A tryptophan projects from a loop of the target, a phage ABA sandwich domain-containing protein from Bacillales, and the first and third helices of a 77-residue minibinder close around its ring. Nearby, the binder's second helix meets a target strand, and the loop that follows reaches toward a group of aromatic side chains.

Target sequence: MIRLDFKMVSLYSASNGDLYILPRGISKKWGGAIIDLELPHFLESGYTDQMLESDVKQVVDDWNVMEPSEELKPSVIEKVVKVKGYVKAVKNMKYVSLEWNVEEGYTVIPTINSGKNGFDHLEDESISCGINLGAGALAQAIRTAIALSK

Starting binder sequence: DEEEEKLAKIFNKVLEELKGKEAYPILIKELKRGPDLEPEMVKVMSEILKDYPDLLDEEEKEIVQEFVDEFDEELER

Backbone model:
Amino acid sequence: MIRLDFKMVSLYSASNGDLYILPRGISKKWGGAIIDLELPHFLESGYTDQMLESDVKQVVDDWNVMEPSEELKPSVIEKVVKVKGYVKAVKNMKYVSLEWNVEEGYTVIPTINSGKNGFDHLEDESISCGINLGAGALAQAIRTAIALSK
Amino acid sequence: DEEEEKLAKIFNKVLEELKGKEAYPILIKELKRGPDLEPEMVKVMSEILKDYPDLLDEEEKEIVQEFVDEFDEELER
């Protein structure tokens, strides 16, 4: 059962500043787990606020547009960076979770890369952007969350 | 593949059996927010082997232990 009032996006920021923006969907096979879809967006380091906001909004619109791969491995980020093994593929990356719902608007959540243990969400550092954003506000929130991530 | 289908059945059984227990909200949060399923499943399955082993029969324990062990070995390659 899909909740139309909730959407999620994965953002992976590489150490060189390149950004991977991945839509997500709900997996029936894996107990309703939320899994990245193979519809990646890529922004080279130096991307503008306008490019970032444009791509993020497109990826939000791709929420649950298809069922995720039923295969446990490989993940989408492994395929995109062409590295076998999730932990190795994201070793030097930061992850930011972006969430949206109709009541709260956008929330951007920084994380800590804990290697084998995955990414730990820094809930107390979450950035609530609200429903009615001025131009550039979402991009600033994302950049702040990336800077807070480890 | 046949081993992955068995793992998925065990996983879904565990989630269903844990409904109403203290651990369930935490497990569901990890599954819904984790950026990749595999490390989250390793955490969940490791916790089940430790804290709720009676949910699994011996064959299921072997499948889960192999899954966890394979993940750890993969990191060392």

All structures and binding effects here are computed rather than measured, and may be mistaken. Each mutant of the binder is compared with the reference, the best design up to that point.

The first mutant has isoleucine in place of Pro39, a third-helix residue that only grazes target Tyr86 and Lys116. The predicted effect is positive, and this mutant becomes the reference. Ile39 rests against target Tyr86 and Gly118, so its branched, nonpolar side chain probably fills space that proline leaves open.

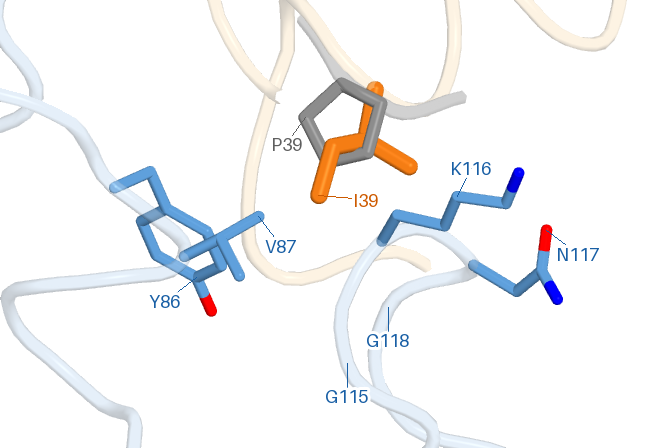
Isoleucine (orange) in place of Pro39 (gray), with target residues including Tyr86, Lys116 and Gly118 in blue. Throughout, dashed lines are the polar contacts of just the one model drawn; the description keeps to bonds found in a majority of the models.

In the first helix, asparagine in place of Phe11 is paired with threonine in place of Asn12. Phe11 lies against target Trp30, while Asn12 hydrogen-bonds to the backbone on either side of it. Together the edits have a negative predicted effect. Asn11 bonds to the Trp30 backbone and Thr12 touches target Gly31, apparently a poor exchange for the original packing and bonds.

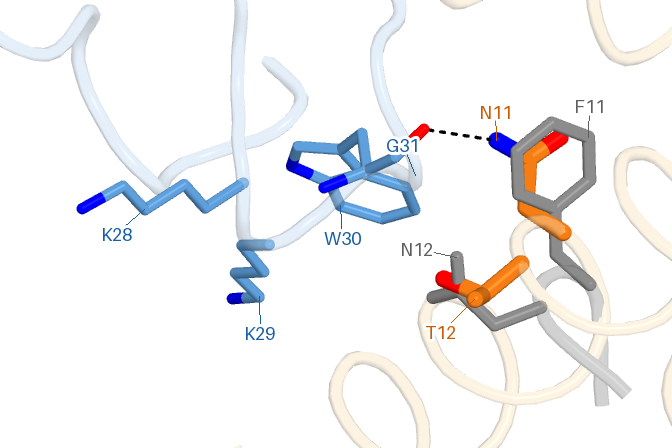
Asparagine in place of Phe11 and threonine in place of Asn12, beside target Lys29, Trp30 and Gly31.

The next mutant carries arginine in place of Glu5, which pairs with target Lys29, and asparagine in place of Leu37, which sits among target Trp30, Ile35 and Leu72. The predicted effect is strongly negative. No reliable bound arrangement emerges, so charge repulsion and lost hydrophobic packing remain conjectures.

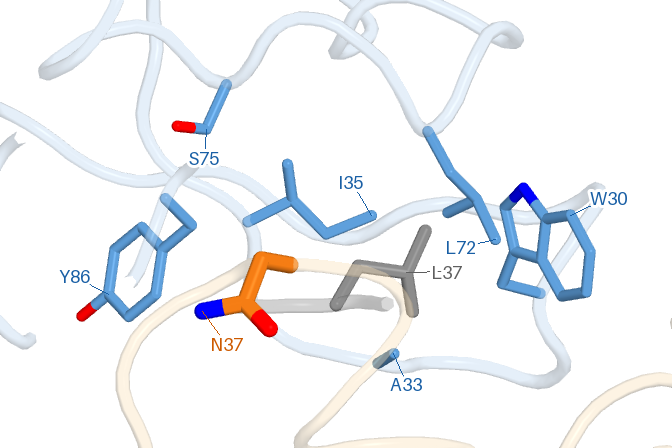
Asparagine in place of Leu37, near target Trp30, Ile35 and Leu72.

Glycine in place of Pro35 alters a loop residue lying on target Tyr95 and Phe119, while lysine in place of Glu38 alters a salt-bridge partner of target Lys73. The pair is strongly negative in prediction. Gly35 makes only glancing contact, Lys38 faces a like charge, and binder Arg33 loses its bridge to target Glu99; any of these could contribute.

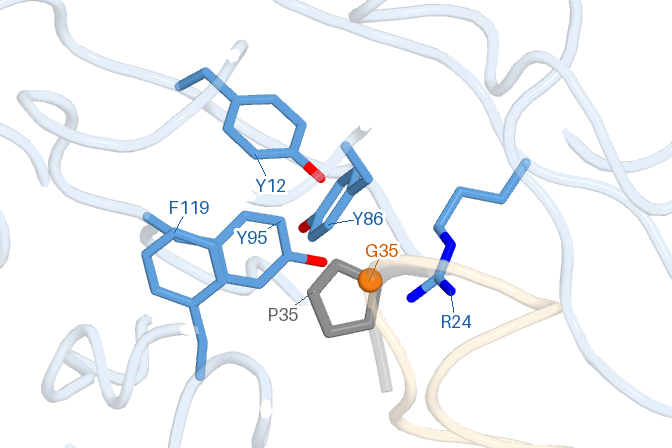
Glycine in place of Pro35, near target Arg24, Tyr95 and Phe119.

Valine in place of Ile39, which touches target Tyr86 and Gly118, comes with methionine in place of Phe67, a fourth-helix contact of target Leu72. Predicted binding hardly changes, and the reference stays. Val39 keeps Tyr86 while Met67 has no persistent partner, suggesting that the Gly118 contact and this Leu72 contact are dispensable.

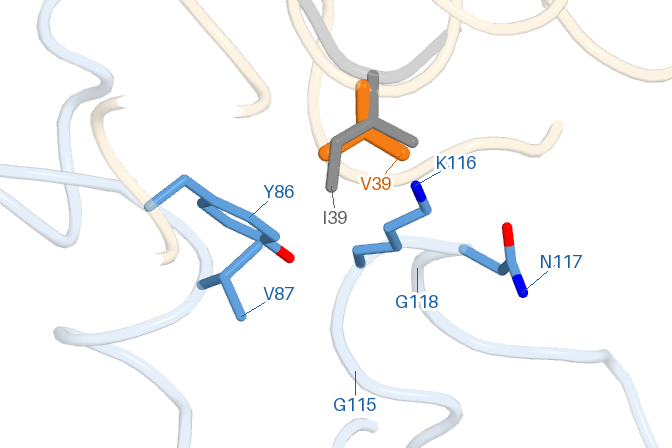
Valine in place of Ile39, near target Tyr86 and Gly118.

Another mutant combines valine in place of Leu31, tryptophan in place of Asp36, glutamine in place of Glu38 and tyrosine in place of Phe71. On the target, Leu31 meets Ala33 and the Ile34 backbone, Asp36 touches Tyr86 near Glu78, Glu38 pairs with Lys73, and Phe71 skims Lys116. A large negative effect is predicted. Positions 31 and 71 keep their contacts, Trp36 adds target Gly118, and Gln38 abandons Lys73 for the patch around Trp30. Binder Leu37 loses target Ile35, hinting that the new contacts disturb existing packing.

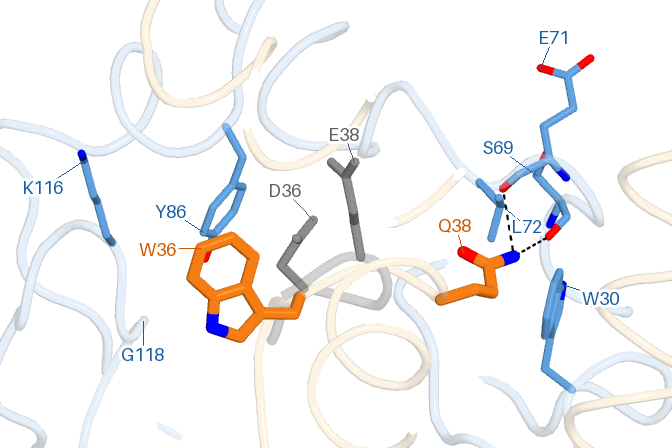
Tryptophan in place of Asp36 and glutamine in place of Glu38, near target Trp30, Leu72 and Tyr86.

Lysine appears next both in place of Arg33, which bridges to target Glu99 and Glu123, and in place of Leu37, beside target Trp30. The predicted effect is sharply negative. Lys33 keeps target His121 but neither glutamate, and Lys37 leaves Trp30 while bonding to the backbone of target Glu71. Arginine's broad charged tip and leucine's nonpolar surface both seem hard for lysine to imitate.

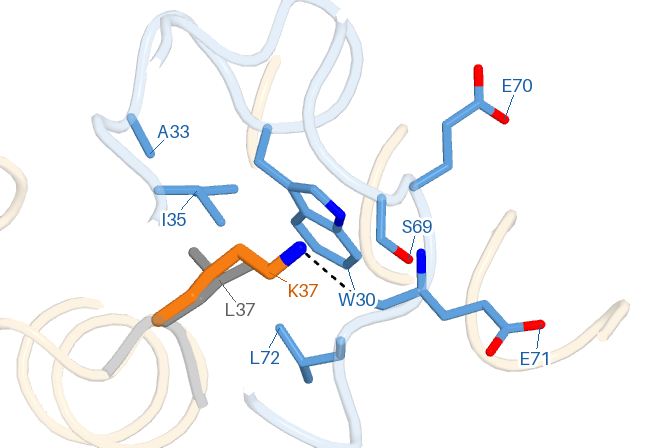
Lysine in place of Leu37, near target Trp30, Ile35, Glu71 and Leu72.

Alanine in place of Pro35, on target Tyr95 and Phe119, accompanies leucine in place of Met41, on target Trp30 and Leu72. Their predicted effect is positive, and both enter the reference. Ala35 gives up Phe119 but forms a backbone hydrogen bond to target Arg24, while Leu41 keeps methionine's partners. The loop may sit better, although either edit could be responsible.

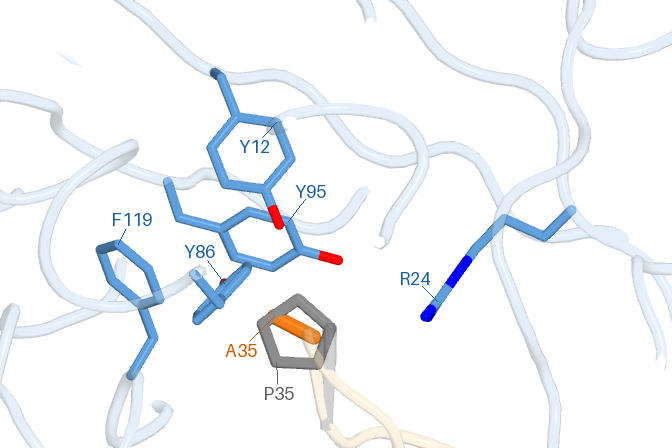
Alanine in place of Pro35, near target Arg24, Tyr95 and Phe119.

The following mutant has aspartate in place of Glu4, leucine in place of Phe11, glutamate in place of Pro25 and isoleucine in place of Lys32. Glu4 pairs with target Lys29 and touches Glu71 and Leu72; Phe11 meets target Trp30, Lys32 meets target Ile34, and Pro25 has no lasting contact. The prediction is positive, so all four are carried forward. Asp4 lies against Trp30 and Leu72 without the salt bridge, Glu25 brushes target Ile2, and the others keep their partners. These contacts do not clearly explain the gain.

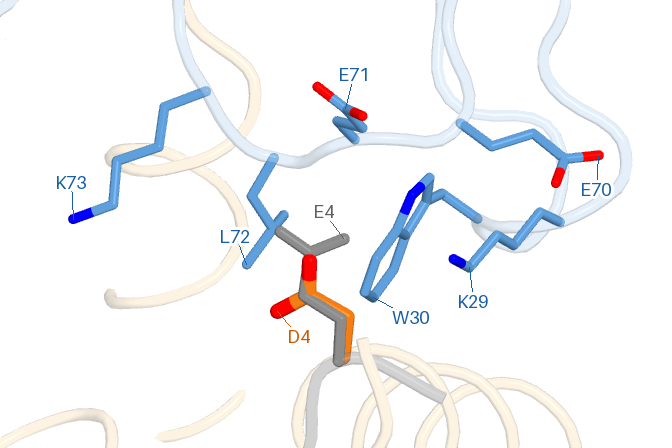
Aspartate in place of Glu4, near target Lys29, Trp30 and Leu72.

Lysine in place of Ile32 reverses one of those edits, beside target Ile34. The predicted effect is neutral, and isoleucine stays. Lysine also lies on Ile34, presumably through its hydrocarbon stem, so this position is unlikely to account for the preceding gain.

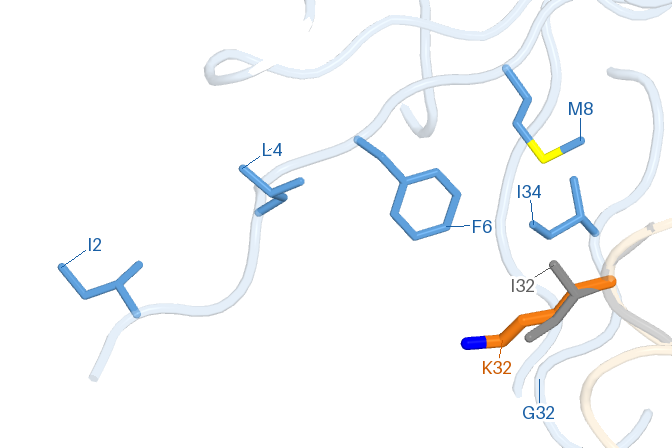
Lysine in place of Ile32, near target Phe6 and Ile34.

An aromatic set follows: tyrosine in place of Leu15, tryptophan in place of Leu31, and phenylalanine in place of both Ile32 and Leu37. The old residues line the target stretch from Trp30 to Ile35. In prediction, the effect is heavily negative. Phe32 and Phe37 reach target Ala33, but Tyr15 scarcely meets Gly31 and Trp31 loses the backbone bond to Ile34. The added bulk probably prevents a close approach to the strand.

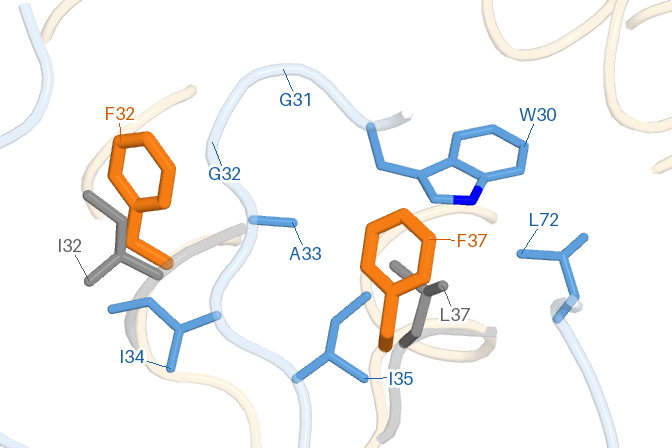
Phenylalanine in place of Ile32 and Leu37, near target Trp30, Ala33 and Ile34.

Glutamate in place of Asp4 and arginine in place of Glu25 join methionine in place of Leu31 and glycine in place of Ala35. On the target, Asp4 touches Trp30 and Leu72, Glu25 brushes Ile2, Leu31 holds the strand, and Ala35 meets Arg24 and Tyr95. The predicted effect is negative. Glu4 regains target Lys29 and Met31 keeps the strand, but Arg25 has no stable partner and Gly35 loses the Arg24 bond. As with the earlier glycine, binder Arg33 releases target Glu99, suggesting an overly flexible loop.

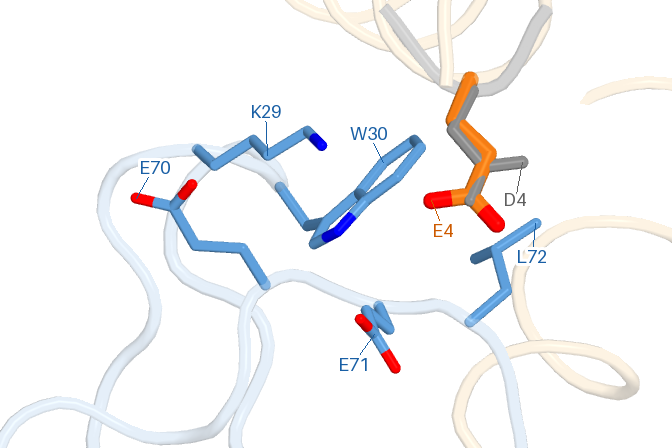
Glutamate in place of Asp4, near target Lys29, Trp30 and Leu72.

Arginine in place of Leu11, on target Trp30, is tested with alanine in place of Glu38, the partner of target Lys73. The result is a large negative predicted effect. The binder cannot be placed with confidence, though charge at a nonpolar contact and a missing salt bridge are plausible causes.

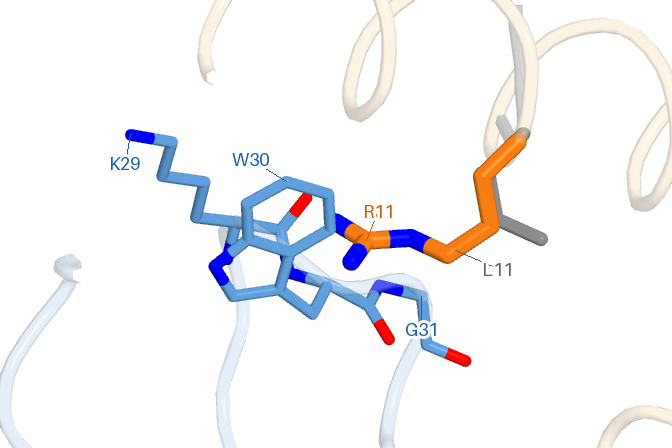
Arginine in place of Leu11, laid onto the reference pose beside target Trp30.

Next come glycine in place of Ala8, leucine in place of both Lys19 and Glu25, and alanine in place of Leu37. Ala8 and Leu37 both contact target Trp30, whereas the others skim the target's amino terminus. This combination is predicted to be negative. Neither new leucine finds a steady partner, Gly8 hardly reaches Trp30, and Ala37 retains only target Ile35, probably leaving the tryptophan underpacked.

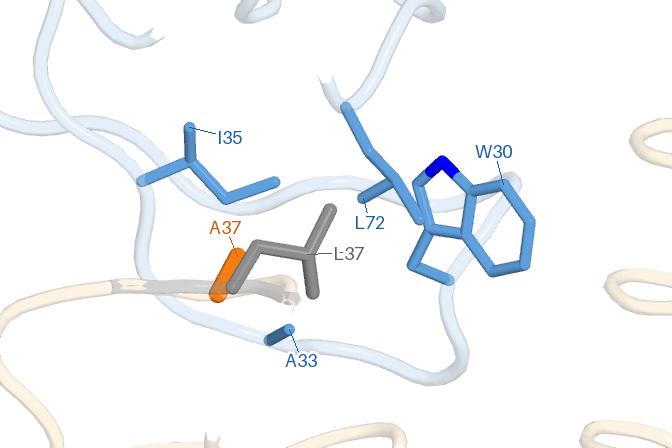
Alanine in place of Leu37, near target Trp30, Ile35 and Leu72.

A single edit puts leucine in place of Ala35, next to target Arg24 and Tyr95. Its predicted effect is negative. Leu35 reaches target Phe119 but loses the Arg24 bond, and binder Ile39 lifts away from target Asn117 and Gly118, as though the larger side chain props the interface open.

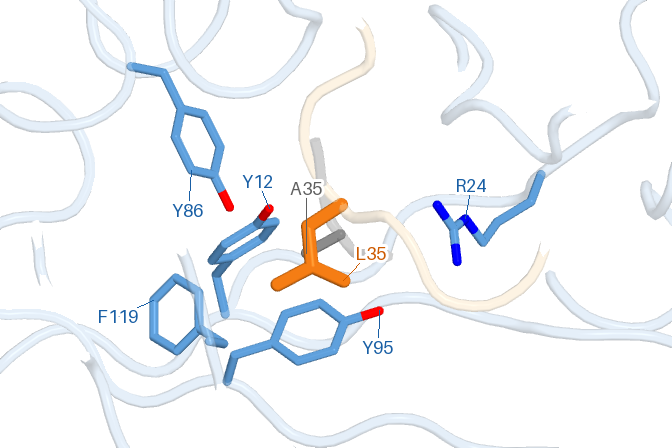
Leucine in place of Ala35, near target Arg24, Tyr95 and Phe119.

Aspartate in place of Glu5 shortens an acid that pairs with target Lys29 near target Glu70. The prediction is essentially unchanged, and the reference stands. Asp5 keeps the salt bridge and avoids the like charge, which suggests that this repulsion costs little.

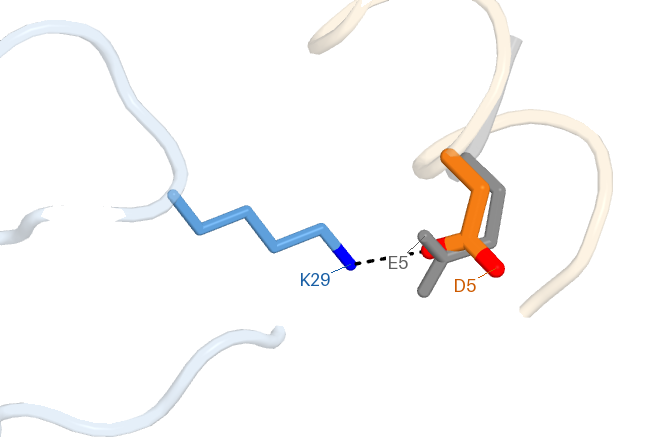
Aspartate in place of Glu5, beside target Lys29.

Leucine in place of Glu5 and tyrosine in place of Leu11 change the partners of target Lys29 and Trp30, respectively. Here the predicted effect is negative. Tyr11 touches Trp30 and Gly31 and adds a hydrogen bond, but Leu5 cannot form the salt bridge and binder Asp4 loses its packing, losses that may outweigh the gains.

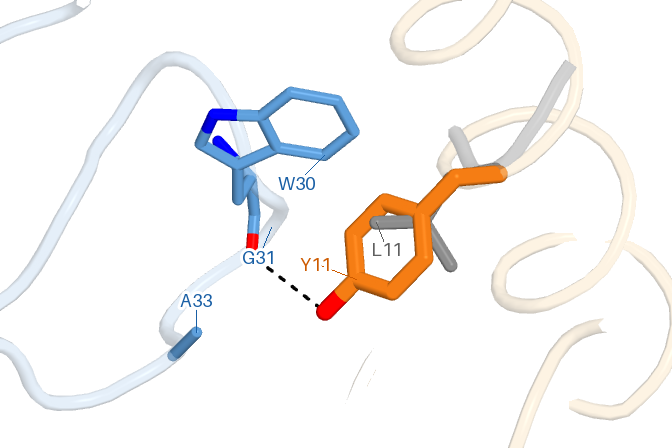
Tyrosine in place of Leu11, near target Trp30 and Gly31.

A further mutant has serine in place of Asn12, methionine in place of Leu31, tryptophan in place of Glu38 and glutamate in place of Phe67. The old residues engage target Lys29, Ile34, Lys73 and Leu72, respectively. The predicted effect is strongly negative. Ser12 and Met31 lose their hydrogen bonds to the target backbone, and Trp38 lies on Leu72 and Lys73. A new bridge from Glu67 to Lys73 apparently cannot compensate.

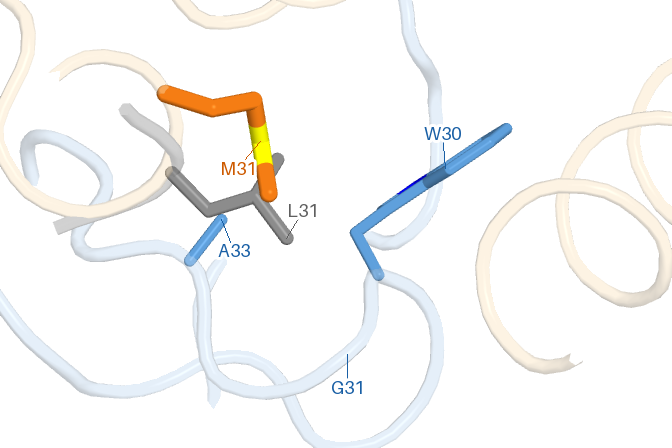
Methionine in place of Leu31, near target Trp30, Gly31 and Ala33.

The best design is therefore the reference carrying Asp4, Leu11, Glu25, Ile32, Ala35, Ile39 and Leu41. Its interface is modelled with confidence, and its predicted advantage over the start is large.

Final binder sequence: DEEDEKLAKILNKVLEELKGKEAYEILIKELIRGADLEIELVKVMSEILKDYPDLLDEEEKEIVQEFVDEFDEELER

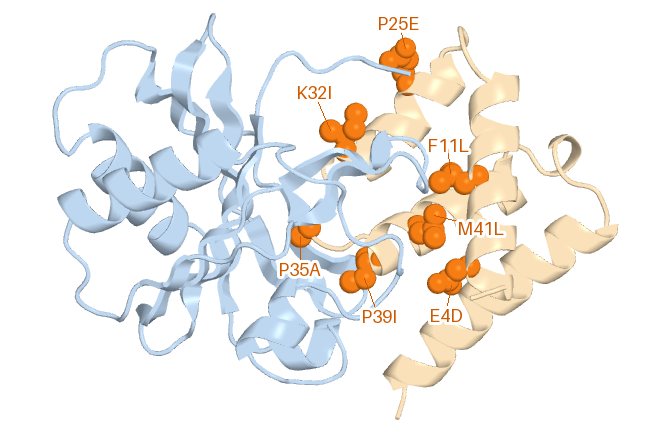
The final complex, with the target pale blue, the binder pale orange and side chains that differ from the start as orange spheres.

The predictions favor a binder that surrounds target Trp30 with nonpolar side chains of modest size, here Ala8, Leu11, Leu37 and Leu41. Along the target strand they favor Leu31, with its backbone bonded to Ile34, while position 32 accepts isoleucine or lysine. Alanine suits loop position 35 beside target Arg24, and a branched hydrophobic residue at 39 suits target Tyr86. The preferred charges are Arg33 toward target Glu99 and Glu123, Glu38 toward target Lys73, and either acid at position 5 toward target Lys29.

The predictions disfavor glycine or leucine at 35, polar groups at 11, and polar, small or aromatic residues at 37, along with bulky rings against the strand and loss of the acid at 38. Most of these preferences are inferred from combined edits; the benefit of isoleucine at 39 and the cost of leucine at 35 rest on single ones.